Scientist: The target is a UspA domain-containing protein from Actinomycetota, with the sequence MTRPVLVGWSGSEVSNRAVEVAAGFAERRGVALRVVLGWDFLDQPGYEFDPQITPEKVQKTLERAVVAVRERHPSVLITCEALMGWAPAVVTEAAEFADLLVLGRSDKTKGHFGDWSPDVLVRRVRVPVVYVP
The starting minibinder is MRREKILLEIVWRPGDARIYITISEDGLEAWVEDRGEVRPMSPEEVIEFLRTNLSDIYEEYRIEEILRRRRRRR

Here is the predicted structure of the unmutated complex.
Amino acid sequence: MTRPVLVGWSGSEVSNRAVEVAAGFAERRGVALRVVLGWDFLDQPGYEFDPQITPEKVQKTLERAVVAVRERHPSVLITCEALMGWAPAVVTEAAEFADLLVLGRSDKTKGHFGDWSPDVLVRRVRVPVVYVP
Amino acid sequence: MRREKILLEIVWRPGDARIYITISEDGLEAWVEDRGEVRPMSPEEVIEFLRTNLSDIYEEYRIEEILRRRRRRR
């Protein structure tokens, strides 16, 4: 049974570091890396609000974020999906199909004005969660 | 004010317990919370947990070497 390493990405610097660390774990384990972004029109990736955001733009932003990671880890199969939804729920559901979850330590997937507690994720996630500072 | 460089933090909830491990450049802290009670994990518990569940992290961060350097507990 080969389950991927899962990492959450939000467009922040710390989430970029989390993706890089997760790619290293996936490489060492010989498994795929699955990168997910939970988002919606009011909780967009990064720090700038785009009133004309579309799902296609968000997916492209995520795809661009992993280009350099693919180059540095060419043996790792990297898939990336921008999924509309509440970010902790998106990550929690995806983690059911992973062996390891990696997140940026200060990267809250809940939007600009509030961070959801890591406790919300840990209560429902059954695999180890690694926070990258 | 000086900050230790944290390399990773690990949180895992096996059953009703929660395990918290912080790996830094010069040390390791590990705690288990079980039914509301919090205690430090022994070195043997940390080694067994990481070797069993996170063997790649165990090897990559040379956990035994970190623990041997921290054996000065007096």

Colleague: Everything said here about structures and binding comes from computed predictions, not measurements.

Scientist: Is R13M+D56Q expected to keep, gain or lose binding?

Colleague: Likely to keep it, so the parent stays. M13 still touches target V122 but loses the arginine's contacts with target R123. Q56 trades a salt bridge to target R29 for a hydrogen bond and adds contact with target F25, while the backbone of binder N53 also bonds to R29. Gains and losses may cancel.

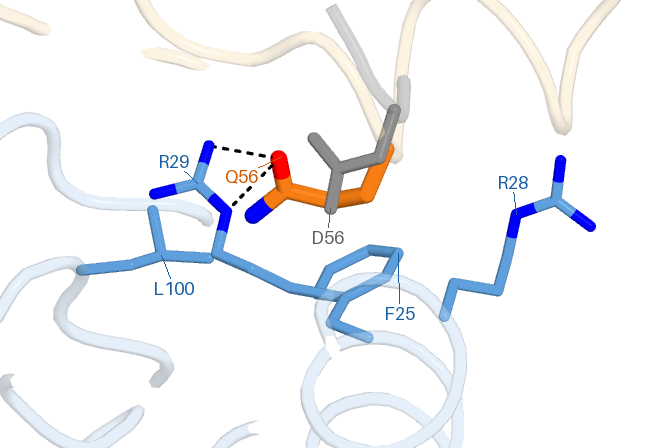
D56Q near target F25, R28 and R29, with the old side chain gray, the new one orange and target residues blue. These views use one predicted model apiece and draw its polar contacts as dashes; the description keeps to bonds found in a majority of the models.

Scientist: Which binds more strongly, L8I+E60I or the parent?

Colleague: The variant is predicted to, and becomes the parent. Position 8, on the binder's first strand, meets target V130 either way. On its second helix, I60 rests against target F25 and R28, which E60 only grazed, and binder Y61 now reaches F25 too. Better nonpolar cover for that ring is plausible, though either edit could be responsible.

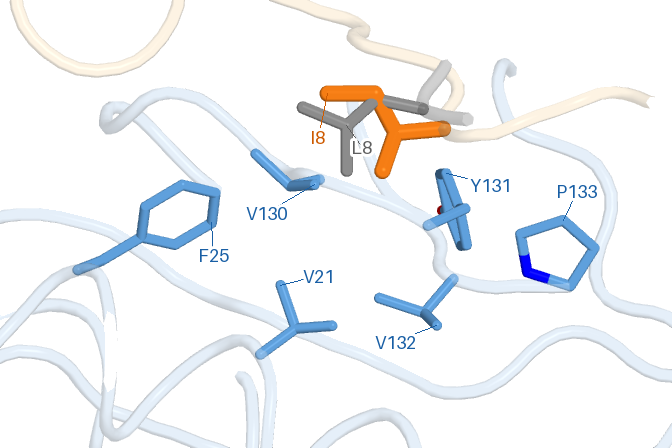
L8I beside target F25, V130 and V132.

Scientist: Is I6T+Y20F a favourable change?

Colleague: Neutral in the predictions, so neither edit is kept. In the binder's loop, T6 lies against target P133 as isoleucine did. On its second strand, position 20 only brushes target D119, with or without the hydroxyl.

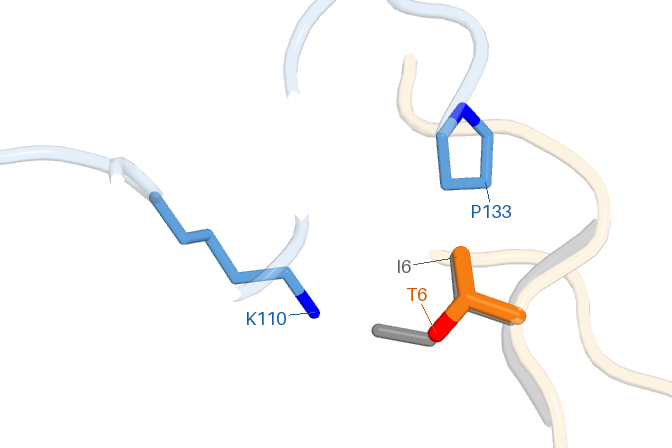
I6T near target K110 and P133.

Scientist: Which way does binding move with L54Q?

Colleague: Sharply downward in the model, with no reliable bound arrangement. Binder L54 sits in a loop against target P128. A polar amide is probably a poor substitute for leucine against that nonpolar ring.

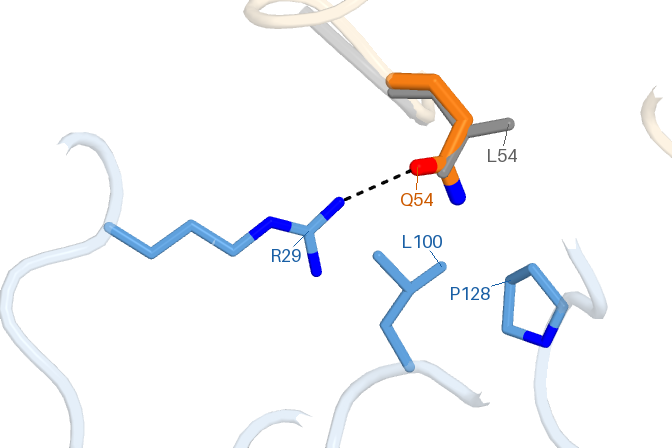
L54Q among target R29, L100 and P128.

Scientist: Is R18N a downgrade?

Colleague: No, a large predicted upgrade, and the new parent. R18, on the binder's second strand, put a positive charge near target R123. The shorter, neutral asparagine lies against target V122, and binder V11 gains side-chain contact with target V129. Relieving the repulsion probably lets the strands settle closer.

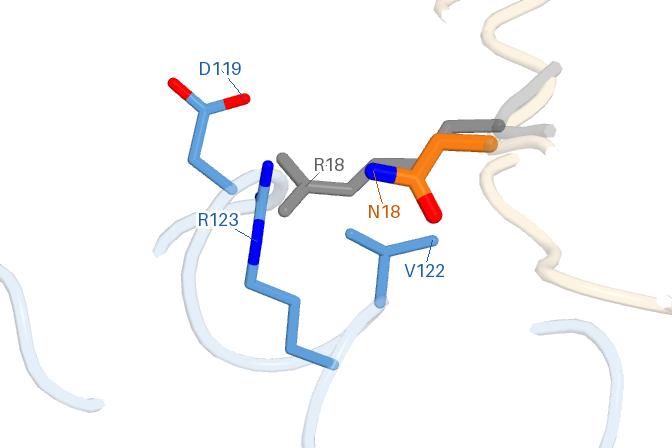
R18N near target D119, V122 and R123.

Scientist: Does I6V keep, gain or lose binding?

Colleague: Likely keeps it, leaving the parent unchanged. Valine is one carbon smaller but still reaches target P133.

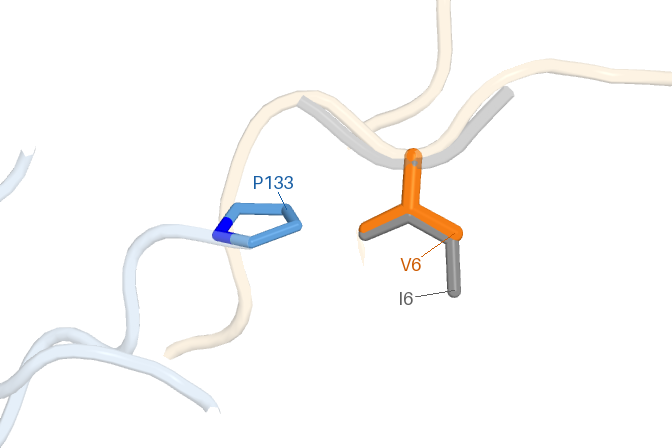
I6V next to target P133.

Scientist: How does W12E rank against the parent?

Colleague: The parent is predicted to bind far more strongly, and the variant has no dependable placement. W12, on the binder's first strand, covers target V127 and P128 and hydrogen-bonds to the backbone of target R126. Glutamate has neither the broad ring nor its hydrogen-bond donor, which likely explains the loss.

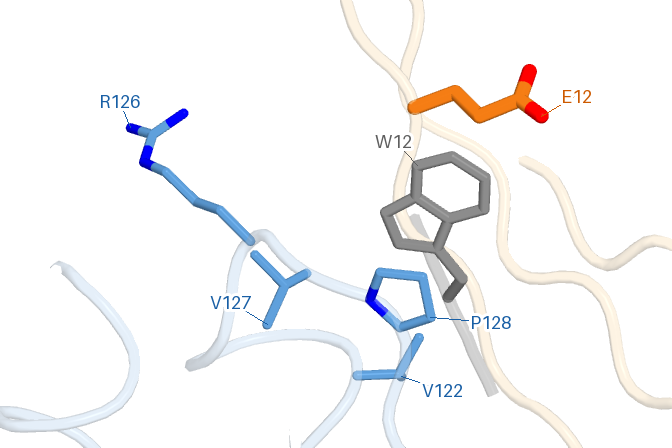
W12E laid onto the parent's pose, with target R126, V127 and P128.

Scientist: Would E33F+I60L help?

Colleague: No, it is modelled as unfavourable. F33, on the binder's third strand, gives up glutamate's salt bridge to target R123 and finds no lasting contact. L60 still meets target F25 and R28. The missing bridge is the visible cost, but leucine's different shape may matter too.

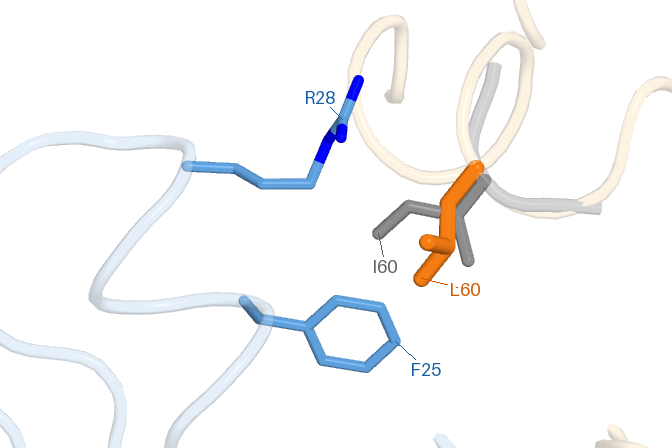
I60L beside target F25 and R28.

Scientist: What direction does binding take with V11L?

Colleague: Steeply downward, by prediction. Binder V11 nestles among target P118, V122, V129 and Y131, pairing its backbone with V129. Leucine keeps that pairing but loses side-chain contact with V129, and binder N18 leaves V122. The pocket seems too snug for the longer side chain.

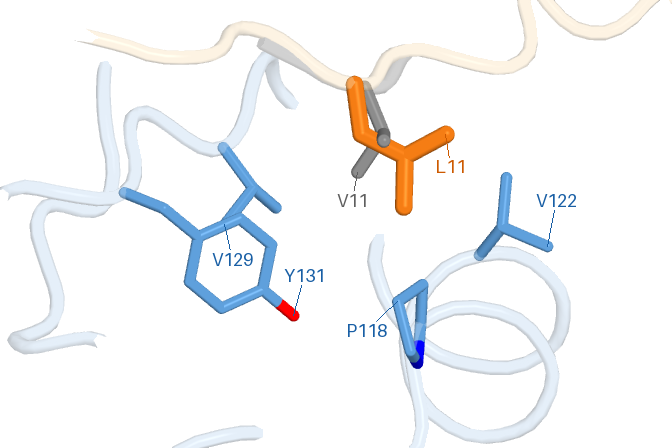
V11L among target P118, V122, V129 and Y131.

Scientist: Is I10Y+N18I a step down?

Colleague: Yes, a large predicted one. Binder I10 only skims target V129 and V130, whereas Y10 presses on P128 and V130. I18 adds target R123 to its V122 contact, and binder D56 reaches target F25. However, binder V11 loses its packing with V129, W12 its bond to target R126, and L54 its hold on P128. The added bulk may dislodge more valuable contacts than it makes.

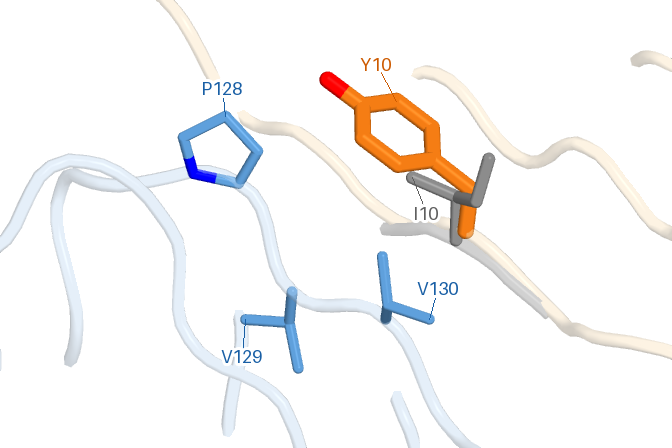
I10Y beside target P128, V129 and V130.

Scientist: Should L7A+I8V keep, gain or lose binding?

Colleague: Likely to lose some. Binder position 7 remains at the fringe of target P133, and position 8 still meets target V130. Both side chains shrink, which might loosen packing, but the contacts don't explain the drop.

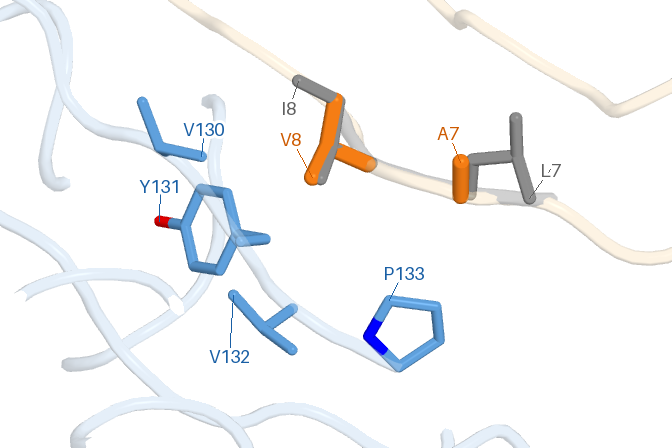
L7A+I8V along target V130 to P133.

Scientist: Which is stronger, V11A+N18L or the parent?

Colleague: The parent, in the model. A11 keeps the backbone pairing, but its side chain reaches only target V122, leaving P118, V129 and Y131. L18 touches V122 as asparagine did, and binder Y20 loses a hydrogen bond to target D119. An underfilled pocket is plausible, though the edits can't be separated.

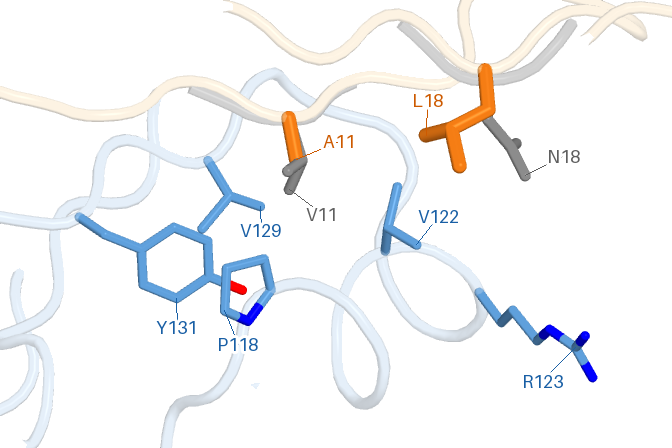
V11A+N18L with target P118, V122, V129 and Y131.

Scientist: Is N18H+D56N favourable?

Colleague: No, strongly unfavourable in the predictions, with no trustworthy complex. In the parent, N18 touches target V122, while D56 lies against target R28 and forms a salt bridge with R29. Histidine adds bulk and asparagine removes the charge. Either could hurt, although the design containing D56Q held level without that bridge.

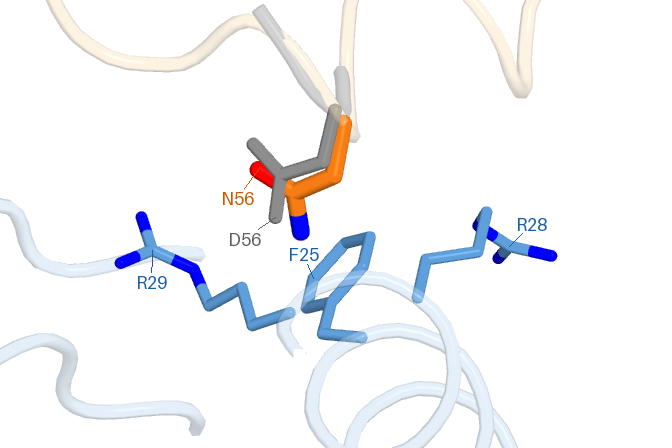
D56N near target F25, R28 and R29.

Scientist: Which way does I6V+R70Q move binding?

Colleague: Upward, by prediction, making it the new parent. V6 keeps the contact with target P133, and position 70, on the binder's third helix, has no persistent contact before or after. I6V alone was neutral, which points to R70Q or the combination. Less positive charge might suit this arginine-rich site, but no contact explains the gain.

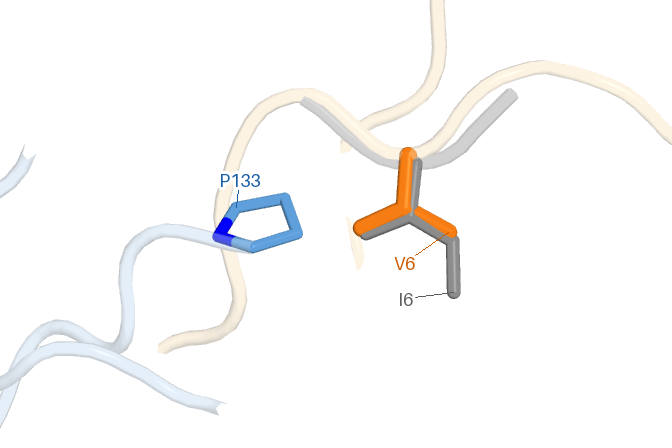
I6V alongside target P133.

Scientist: Does V11T+E33I count as a downgrade?

Colleague: Yes, a large one in the model. T11 keeps the backbone pairing and touches target V122 and Y131, but its side chain loses P118 and V129. I33 forfeits the salt bridge to target R123. A hydroxyl in a nonpolar pocket and a lost charge pair could both contribute.

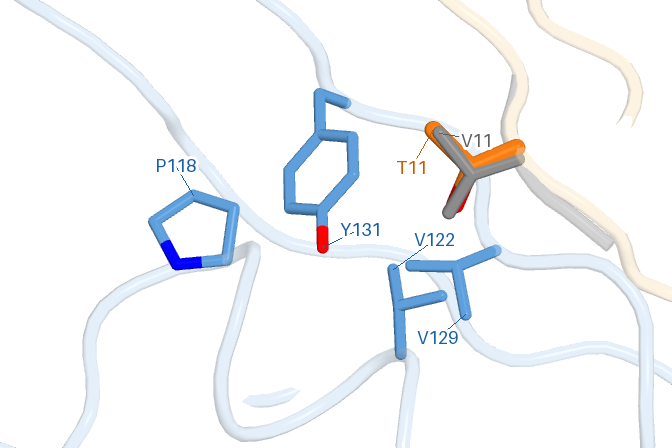
T11 replacing V11 among target P118, V122, V129 and Y131.

Scientist: Do you expect V6L+E59A to keep, gain or lose binding?

Colleague: Likely to lose it to a degree. L6 still meets target P133, but A59, on the binder's second helix, hardly reaches target R28, where glutamate made a salt bridge. That loss is a reasonable suspect, though it isn't tested alone.

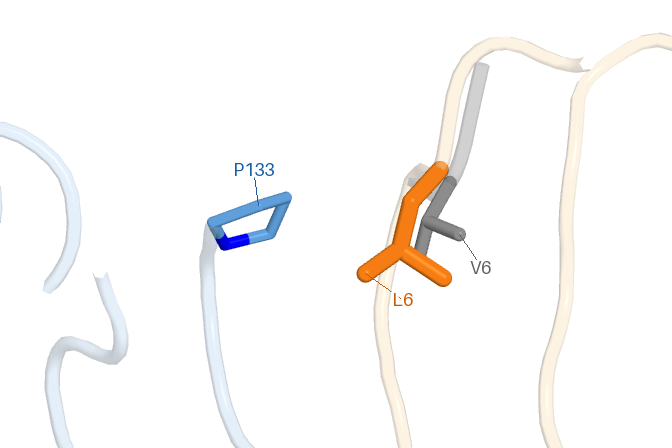
V6L next to target P133.

Scientist: Where does I10Y+Y20M stand against the parent?

Colleague: Far weaker, as predicted, and the binder shifts. Y10 lands on target V127 and P128, and M20 loses tyrosine's contact with target V122. The first strand slips: binder L7 replaces E9 in pairing with target Y131, V6 replaces I8 on target V130, and K5 replaces V6 on target P133. Both designs with Y10 fare badly, suggesting crowding, though each carries another edit.

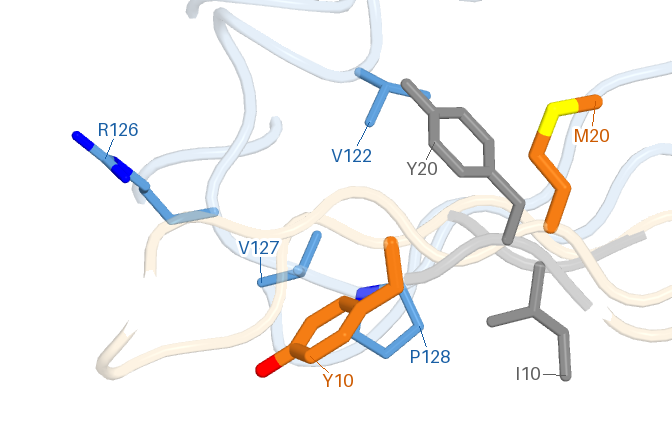
I10Y+Y20M with the parent laid onto the new pose, near target V122, V127 and P128.

Scientist: Which design is best overall, and what does this target want?

Colleague: The best carries I6V+L8I+R18N+E60I+R70Q and is predicted to bind far better than the start: MRREKVLIEIVWRPGDANIYITISEDGLEAWVEDRGEVRPMSPEEVIEFLRTNLSDIYEIYRIEEILRRQRRRR

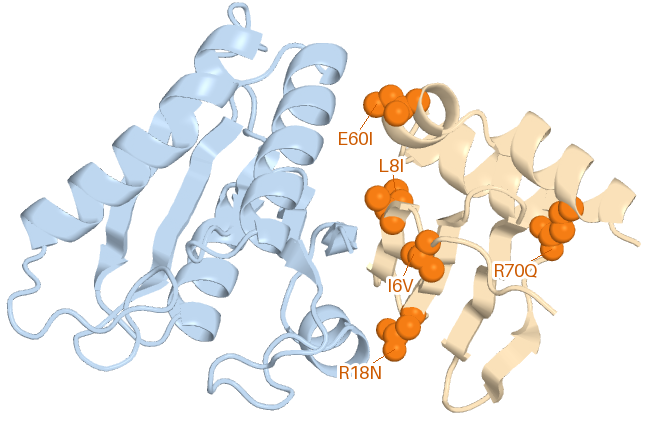
The final complex, target pale blue and binder pale orange, with side chains that differ from the start as orange spheres.

The predictions favour a binder strand paired with the target's, through backbone bonds from binder E9 to target Y131 and binder V11 to target V129. Position 11 needs a compact nonpolar side chain, and valine does best of those tried. W12's broad ring and L54's nonpolar side chain cover the target's P128 loop, and polar replacements at either are very costly. Binder I8 covers target V130, while I57, I60 and Y61 surround target F25. Position 6 tolerates some variation.

Around this core, the favoured design meets target arginines with acids: E9 with R105, E33 with R123, D56 with R29 and E59 with R28. Position 18 does best with small, neutral asparagine. The predictions argue against arginine there and against extra bulk at 11 and probably 10, and they suggest caution in removing the salt bridges.